User: The target is a SET domain-containing protein: MYRALPPELHVKDSPVAGQGLFAKEDIDAMMYLGISHVVVDEDIMRTPLGGFVNHSEDPNCVKWYEEEDWGKIYHMKTIKQIKKGEELFLKYTFYSVTD

The starting binder is a nanobody, numbered sequentially along its chain: EVQLVESGGGLVQPGGSLTLSCAASGSTSIAIVMAWYRQAPGKKRELVAGINIFGSTGYMDSVKGRFTISRDNAKNSVYLQMNSLRAEDTAVYYCTAFIDDGRHAAYKEYWGQGTLVTVSS

A model of the two together, with the target as the first chain:
Amino acid sequence: MYRALPPELHVKDSPVAGQGLFAKEDIDAMMYLGISHVVVDEDIMRTPLGGFVNHSEDPNCVKWYEEEDWGKIYHMKTIKQIKKGEELFLKYTFYSVTD
Amino acid sequence: EVQLVESGGGLVQPGGSLTLSCAASGSTSIAIVMAWYRQAPGKKRELVAGINIFGSTGYMDSVKGRFTISRDNAKNSVYLQMNSLRAEDTAVYYCTAFIDDGRHAAYKEYWGQGTLVTVSS
């Protein structure tokens, strides 16, 4: 997967964990950001969008999937307005192998 | 199976008001975000308003100040109060919701079948 980050985002050191995604400008709620990762035959291929986004229990983005004949595509969009300089968060649910 | 059912559409005169409602049935979890989209004949579907599980909202510019989105988490329902309606608000309005389906560690996007709003003299 060779998708570049959307131009309104950049990677910076995060106060919460390693590096994170940050808004370069205000981003409206419900804005599509792109593909976070793709699953093909149990292999997970992450994009920079999916690879740098951090977790929060108060997320400002959502990740959802779309099924394809060959696998699944996981997408990401905002669910509230994100101000310039704010970090993007998902509620991390892909910690998937645990029961 | 999760189903979204819209209601409240109809014919209204310019300057009038309507309330749209949408309920997600068949779900065991509360939608993290619910939203309204609309599609007028010959135009692309466009986001009208969205509201997340915490109550944060967003609106397209042309409806700000006229439309208000709200939700009832206990009913997994979303509402759109539409005031000061204009002819350009005429469209089929679709409810959407992102609901955790208990699989794939992710949400799934659900769509209603739509409710027609006609603003005409």

Every structure and binding outcome discussed here is computed rather than measured.

Is the interaction with the target likely to be reinforced by changing the binder's glutamate 109 to arginine?

Advisor: No, it is likely to be severely undermined, so the starting design remains the parent, the best design so far. In CDR3, Glu109 only grazes the target's Trp64 and Lys77, and with arginine the binder has no reliable predicted placement. Repulsion from Lys77 is one possible cause.

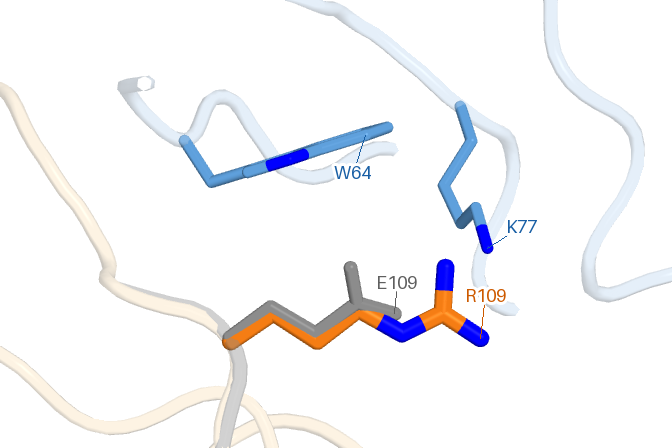
Glutamate 109 to arginine, laid onto the parent's pose near Trp64 and Lys77, with the old side chain gray, the new one orange and target residues blue. Only one of the repeated predictions is pictured each time, with dashes for its possible hydrogen bonds; some don't hold up in repeat predictions, and the text doesn't count them.

User: If we changed phenylalanine 98 to leucine and arginine 103 to glutamine, should we expect the binder to improve?

Advisor: Yes, improvement is expected, and this variant becomes the parent. Both positions lie in CDR3. Leu98 keeps phenylalanine's packing against the target's Val62 and Trp64, though not Lys77, while Gln103 gives up arginine's faint contact with target Tyr65. The binder's Lys108 also gains a salt bridge to target Glu67, although binder Phe54 and His104 lose contacts. A smaller hydrophobic side chain may suit position 98, but neither change can be credited alone.

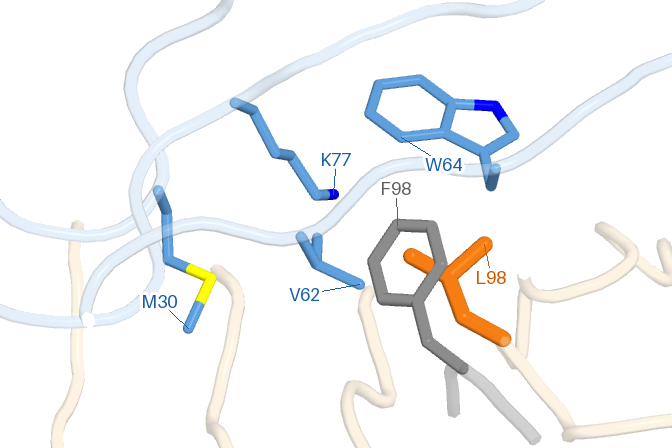
Phenylalanine 98 to leucine, with target Met30, Val62, Trp64 and Lys77.

User: Would a variant with glycine 50 to lysine and tyrosine 107 to histidine bind better or worse than the parent?

Advisor: Neither; predicted binding is about the same, and the parent stays. In CDR2, Gly50 hardly reaches the target's Met30, whereas Lys50 rests against it and hydrogen-bonds to its backbone. In CDR3, His107 preserves tyrosine's packing with target Val62 and Trp64 and its backbone hydrogen bonds to Lys63 and Tyr65. Packing gains and losses elsewhere may cancel out.

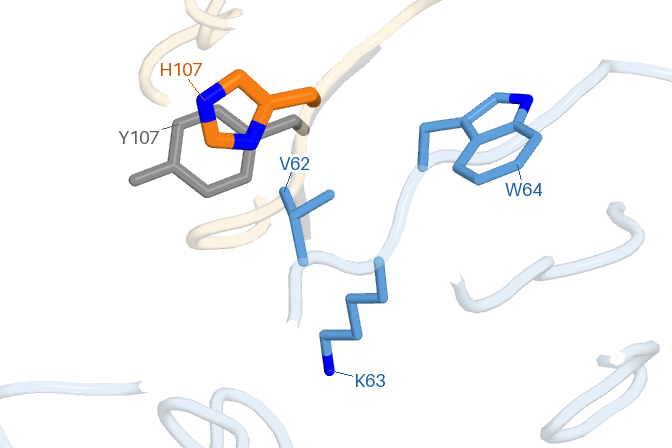
Tyrosine 107 to histidine, with target Val62, Lys63 and Trp64.

User: Is the interaction likely to be reinforced by glycine 58 to phenylalanine and lysine 108 to tyrosine?

Advisor: No, it is likely to be greatly weakened, and neither change is kept. The parent's Gly58, in CDR2, skims target Ala29 and Met30, while its Lys108 lies against target Tyr65 and pairs with Glu67. The variant cannot be placed with confidence. Added bulk at 58 or the missing charge at 108 could be responsible.

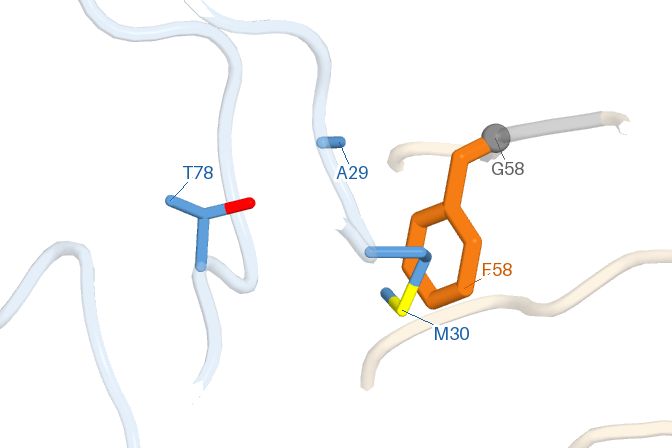
Glycine 58 to phenylalanine, laid onto the parent's pose near target Ala29, Met30 and Thr78.

User: If we changed glycine 50 to valine and asparagine 52 to tyrosine, should we expect improvement?

Advisor: No, expect a steep decline, so the parent stands. Its Asn52, in CDR2, sits against the target's Ile79 and hydrogen-bonds to that residue's backbone, while its Gly50 brushes target Met30. No dependable binding arrangement emerges for the variant. Tyrosine may be too large to reproduce asparagine's bond, though valine could also contribute.

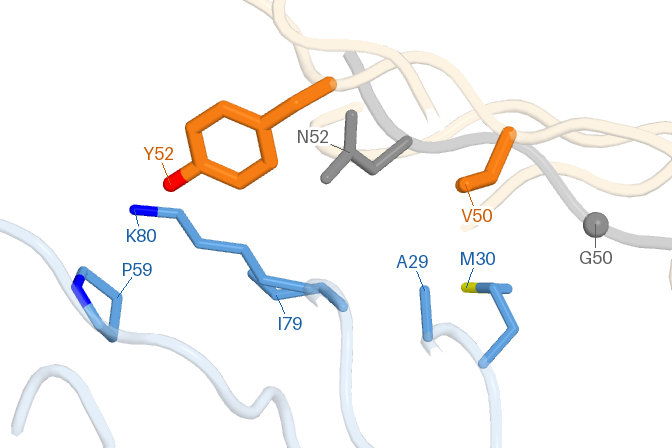
Asparagine 52 to tyrosine and glycine 50 to valine, with target Ala29, Met30, Pro59, Ile79 and Lys80.

User: Would serine 56 to valine with leucine 98 to phenylalanine bind better or worse than the parent?

Advisor: Far worse, by prediction, and both changes are dropped. Ser56 in CDR2 lightly touches target Met30, Ile79 and Lys80, and the binder's Leu98 meets target Val62 and Trp64. The variant's placement is uncertain. Because the starting design accommodates Phe98, that ring alone does not readily explain so large a decline.

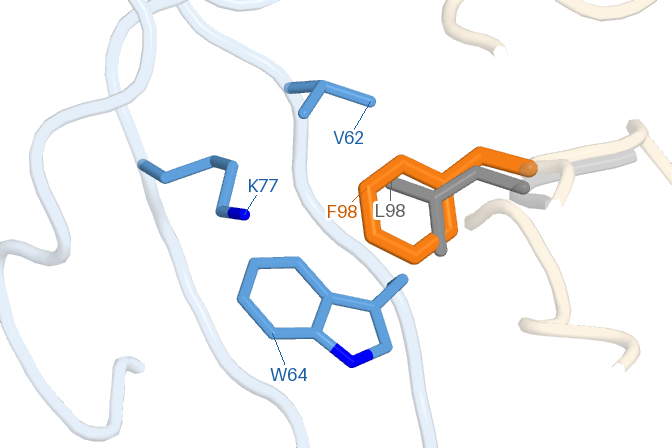
Leucine 98 to phenylalanine, with target Val62, Trp64 and Lys77.

User: Is serine 29 to phenylalanine likely to reinforce the interaction?

Advisor: No, it is likely left as is, and the parent is unchanged. Neither side chain at this CDR1 position makes lasting contact with the target, so the added ring presumably has nothing to bury itself against.

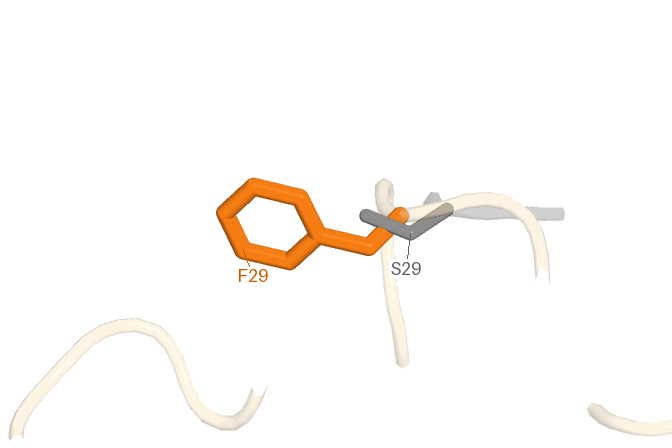
Serine 29 to phenylalanine, with no target residue near enough to draw.

User: If we changed aspartate 101 to isoleucine, should we expect the binder to improve?

Advisor: No, expect a decline, so Asp101 stays. This CDR3 residue lies against the target's Tyr65 and hydrogen-bonds to it, whereas isoleucine scarcely reaches it. The binder's Val33, His104 and Ala106 also lose some packing. Isoleucine's side chain cannot accept a hydrogen bond, which suggests that Tyr65 favors a polar partner here.

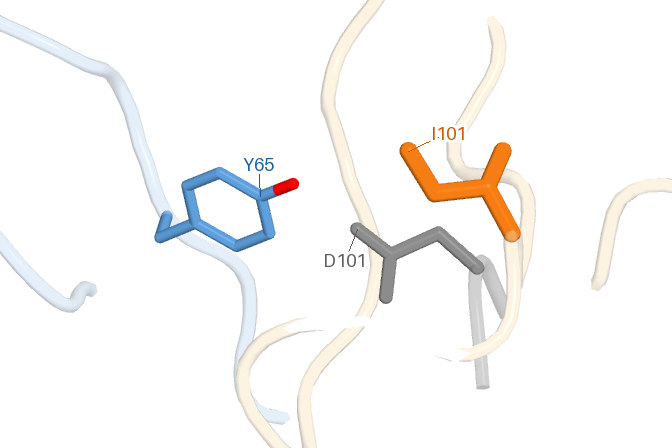
Aspartate 101 to isoleucine, with target Tyr65.

User: Would the leucine 98 to glutamate variant bind better or worse than the parent?

Advisor: It is predicted to bind worse, and leucine is retained. Glu98 forms a salt bridge with the target's Lys77 and still meets Trp64, but loses Val62. The binder's Tyr107 also loses its packing against target Trp64. The new charge pair apparently does not repay the cost of putting a carboxylate on this hydrophobic patch.

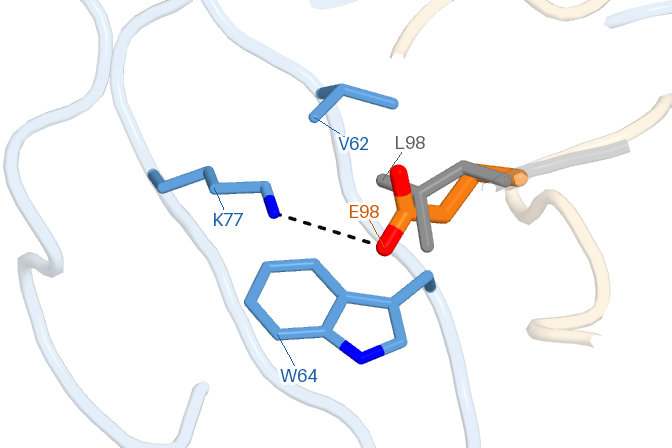
Leucine 98 to glutamate, with target Val62, Trp64 and Lys77.

User: Is the interaction likely to be reinforced by phenylalanine 54 to aspartate and glutamate 109 to arginine?

Advisor: Yes, likely reinforced, and this variant becomes the parent. Glu109 hydrogen-bonds to the target's Trp64 but sits near the like charge of Glu66. Arg109 instead forms a salt bridge with Glu66, lies against it and Trp64, and pairs backbone to backbone with target Tyr65. In CDR2, Phe54 has no stable contact, and Asp54 only brushes target Ile79 and Lys80.

Elsewhere, binder Asp100 gains a salt bridge to target Lys91 and a hydrogen bond to Tyr92, and binder Asn52 bonds to target Ala29's backbone, while binder Val33 loses packing. Replacing repulsion with attraction plausibly helps. Yet Arg109 alone fares very poorly in the starting design, so any benefit seems to depend on Asp54, the inherited Leu98 and Gln103, or some combination.

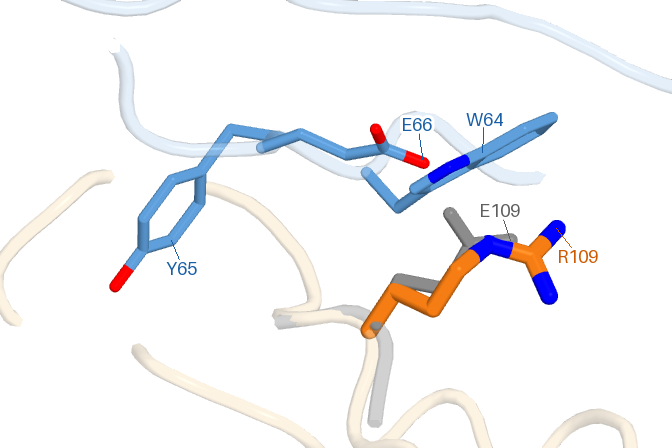
Glutamate 109 to arginine, with target Trp64, Tyr65 and Glu66.

User: If we changed glycine 102 to proline, should we expect improvement?

Advisor: Yes, improvement is expected, and Pro102 joins the parent. Both residues only graze the target's Tyr92. The binder's Asn52 gains a hydrogen bond to target Lys77, while its Ala105 loses one to target Lys63. Direct contact explains little here; proline restricts the backbone and may hold CDR3 in a shape suited to binding.

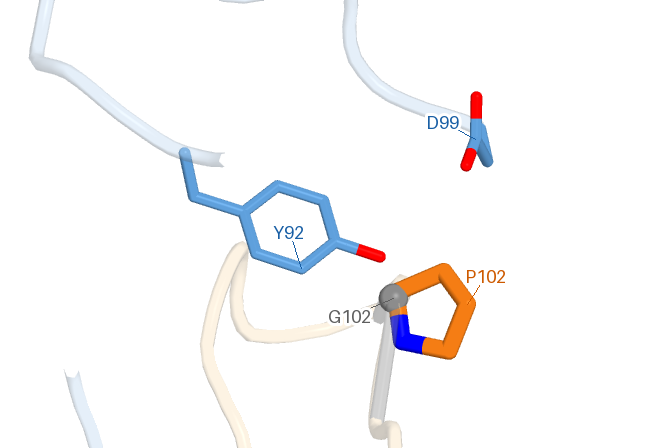
Glycine 102 to proline, with target Tyr92 and Asp99.

User: Would tyrosine 107 to histidine on its own bind better or worse than this parent?

Advisor: Worse, according to the prediction, so tyrosine stays. His107 keeps the backbone bonds to target Lys63 and Tyr65 and the packing with Val62 and Trp64, but lacks the contact Tyr107 now makes with target Tyr92. The earlier parent has no such packing to lose, which may explain why histidine, paired there with Lys50, makes little difference.

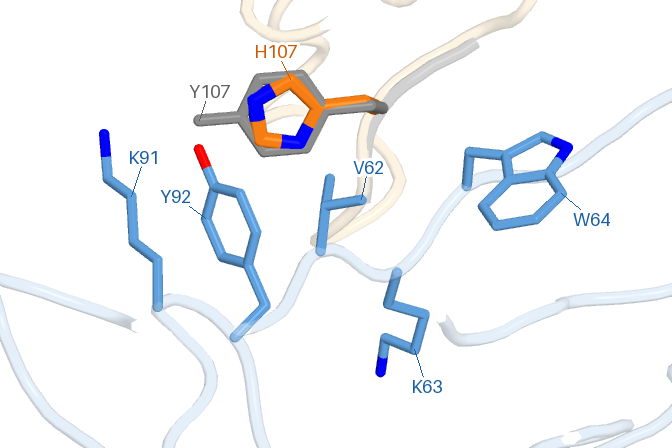
Tyrosine 107 to histidine, with target Val62, Lys63, Trp64, Lys91 and Tyr92.

User: Is the interaction likely to be reinforced by isoleucine 51 to valine?

Advisor: No, it is likely left much as it is, and the change is not carried forward. Either residue at this CDR2 position makes only glancing contact with the target's Met30, so trimming a carbon probably matters little. The binder's Asn52 gains packing against Met30 without evident benefit.

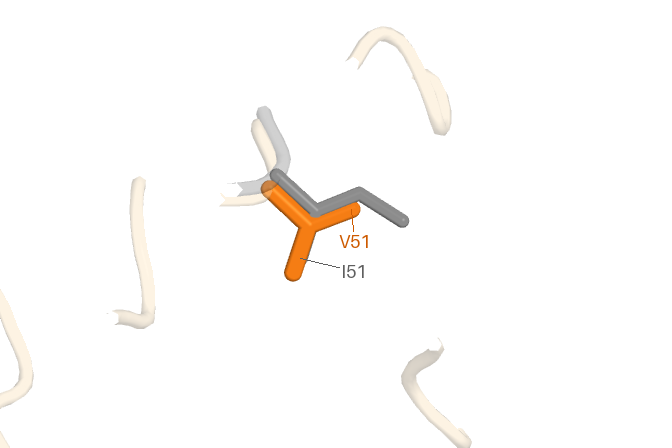
Isoleucine 51 to valine, with no target residue close enough to show.

User: If we changed asparagine 52 to glutamate, should we expect the binder to improve?

Advisor: No, expect a sharp decline, and the parent keeps asparagine. Asn52 rests against target Ile79 and hydrogen-bonds to Lys77 and to the backbones of Ala29 and Ile79. With glutamate, no trustworthy complex is predicted. Although it might attract Lys77, glutamate is longer and lacks asparagine's hydrogen-bond donor, so it probably cannot sustain this network.

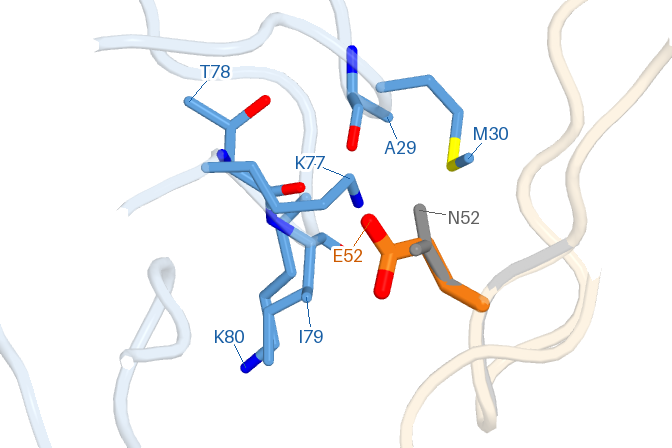
Asparagine 52 to glutamate, laid onto the parent's pose near target Ala29, Met30, Lys77 and Ile79.

User: Would leucine 98 to isoleucine with tyrosine 107 to histidine bind better or worse than the parent?

Advisor: Predicted binding is far worse, and neither change is kept. The parent's Leu98 and Tyr107 both cover target Val62 and Trp64, whereas the variant has no well-defined position on the target. Histidine alone causes a smaller decline, so isoleucine, which branches closer to the backbone, may further disturb this shared patch.

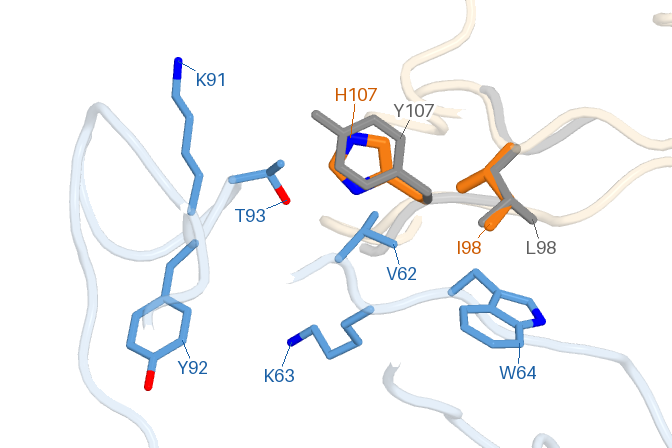
Tyrosine 107 to histidine and leucine 98 to isoleucine, with target Val62, Lys63, Trp64 and Tyr92.

User: Is the interaction likely to be reinforced by asparagine 52 to glutamate together with lysine 108 to arginine?

Advisor: No, it is likely to be badly undermined, so the parent stands. Its Asn52 bonds to target Ala29, Lys77 and Ile79, and its Lys108 leans on target Tyr65, but the variant's contacts cannot be reliably assigned. Glu52 alone behaves similarly, so it is probably sufficient to explain the decline, and Arg108 offers no rescue.

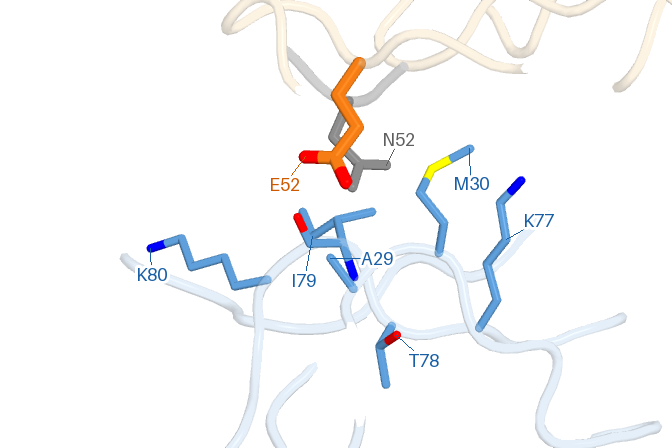
Asparagine 52 to glutamate, with target Ala29, Met30, Lys77 and Ile79.

User: If we changed tyrosine 107 to asparagine and lysine 108 to arginine, should we expect improvement?

Advisor: No, expect a large decline, and both changes are dropped. Asn107 keeps the backbone pairing with target Lys63 and Tyr65 and the contact with Trp64, and adds a hydrogen bond to Lys63's backbone, but loses Val62 and Tyr92. Arg108 lies against target Tyr65 as lysine does. Elsewhere, binder Ile32 loses target Val62 and Ile79, and binder Asn52 loses its bond to target Ala29. Removing the aromatic ring is a plausible cause, although arginine's share is not isolated.

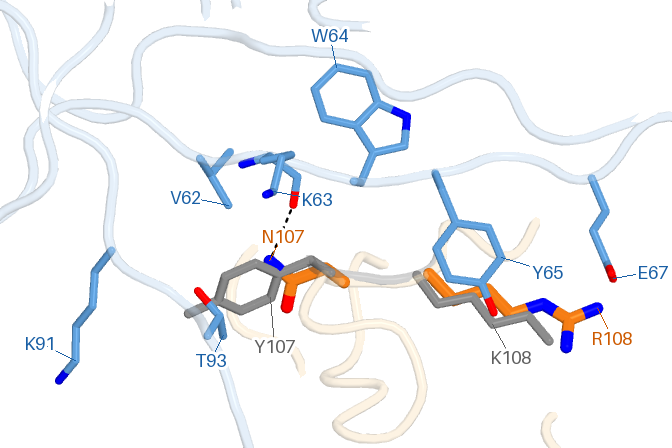
Tyrosine 107 to asparagine and lysine 108 to arginine, with target Val62, Lys63, Trp64, Tyr65 and Glu67.

User: Which design comes out best overall?

Advisor: It is the current parent, which combines phenylalanine 54 to aspartate, phenylalanine 98 to leucine, glycine 102 to proline, arginine 103 to glutamine and glutamate 109 to arginine. It is predicted to bind far better than the starting design, with a confidently modelled interface.

Its sequence is: EVQLVESGGGLVQPGGSLTLSCAASGSTSIAIVMAWYRQAPGKKRELVAGINIDGSTGYMDSVKGRFTISRDNAKNSVYLQMNSLRAEDTAVYYCTALIDDPQHAAYKRYWGQGTLVTVSS

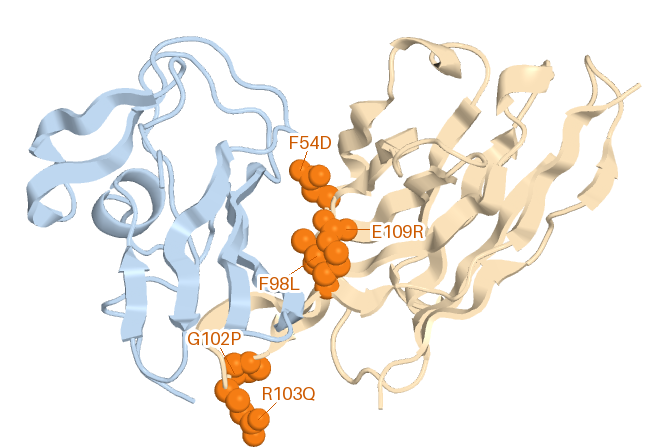
The whole final complex, with the target pale blue, the binder pale orange and side chains that differ from the start as orange spheres.

User: What does this target want from a binder?

Advisor: The predictions favor a CDR3 that runs along the target strand from Val62 to Glu66, pairing with its backbone through binder positions 107 and 109. They favor leucine at 98 and a large aromatic side chain at 107 over target Val62 and Trp64, with Tyr107 also reaching target Tyr92. The binder's Ile32, His104, Ala105, Ala106 and Lys108 supply the surrounding packing.

Among polar contacts, they favor a small amide at 52 to bond with the target backbone at Ala29 and Ile79, and a hydrogen-bond acceptor at 101 for target Tyr65. The best design also matches charges, binder Asp100 with target Lys91 and binder Arg109 with target Glu66, although that arginine is favored only alongside other changes. Proline is preferred to glycine at 102, perhaps for its rigidity.

The predictions argue against glutamate at 52 or 98, isoleucine at 101 and smaller side chains at 107. Paired changes that include Val50, Val56 or Phe58 also fare poorly, though the blame there is unresolved, while the changes at the peripheral positions 29 and 51 bring no expected gain.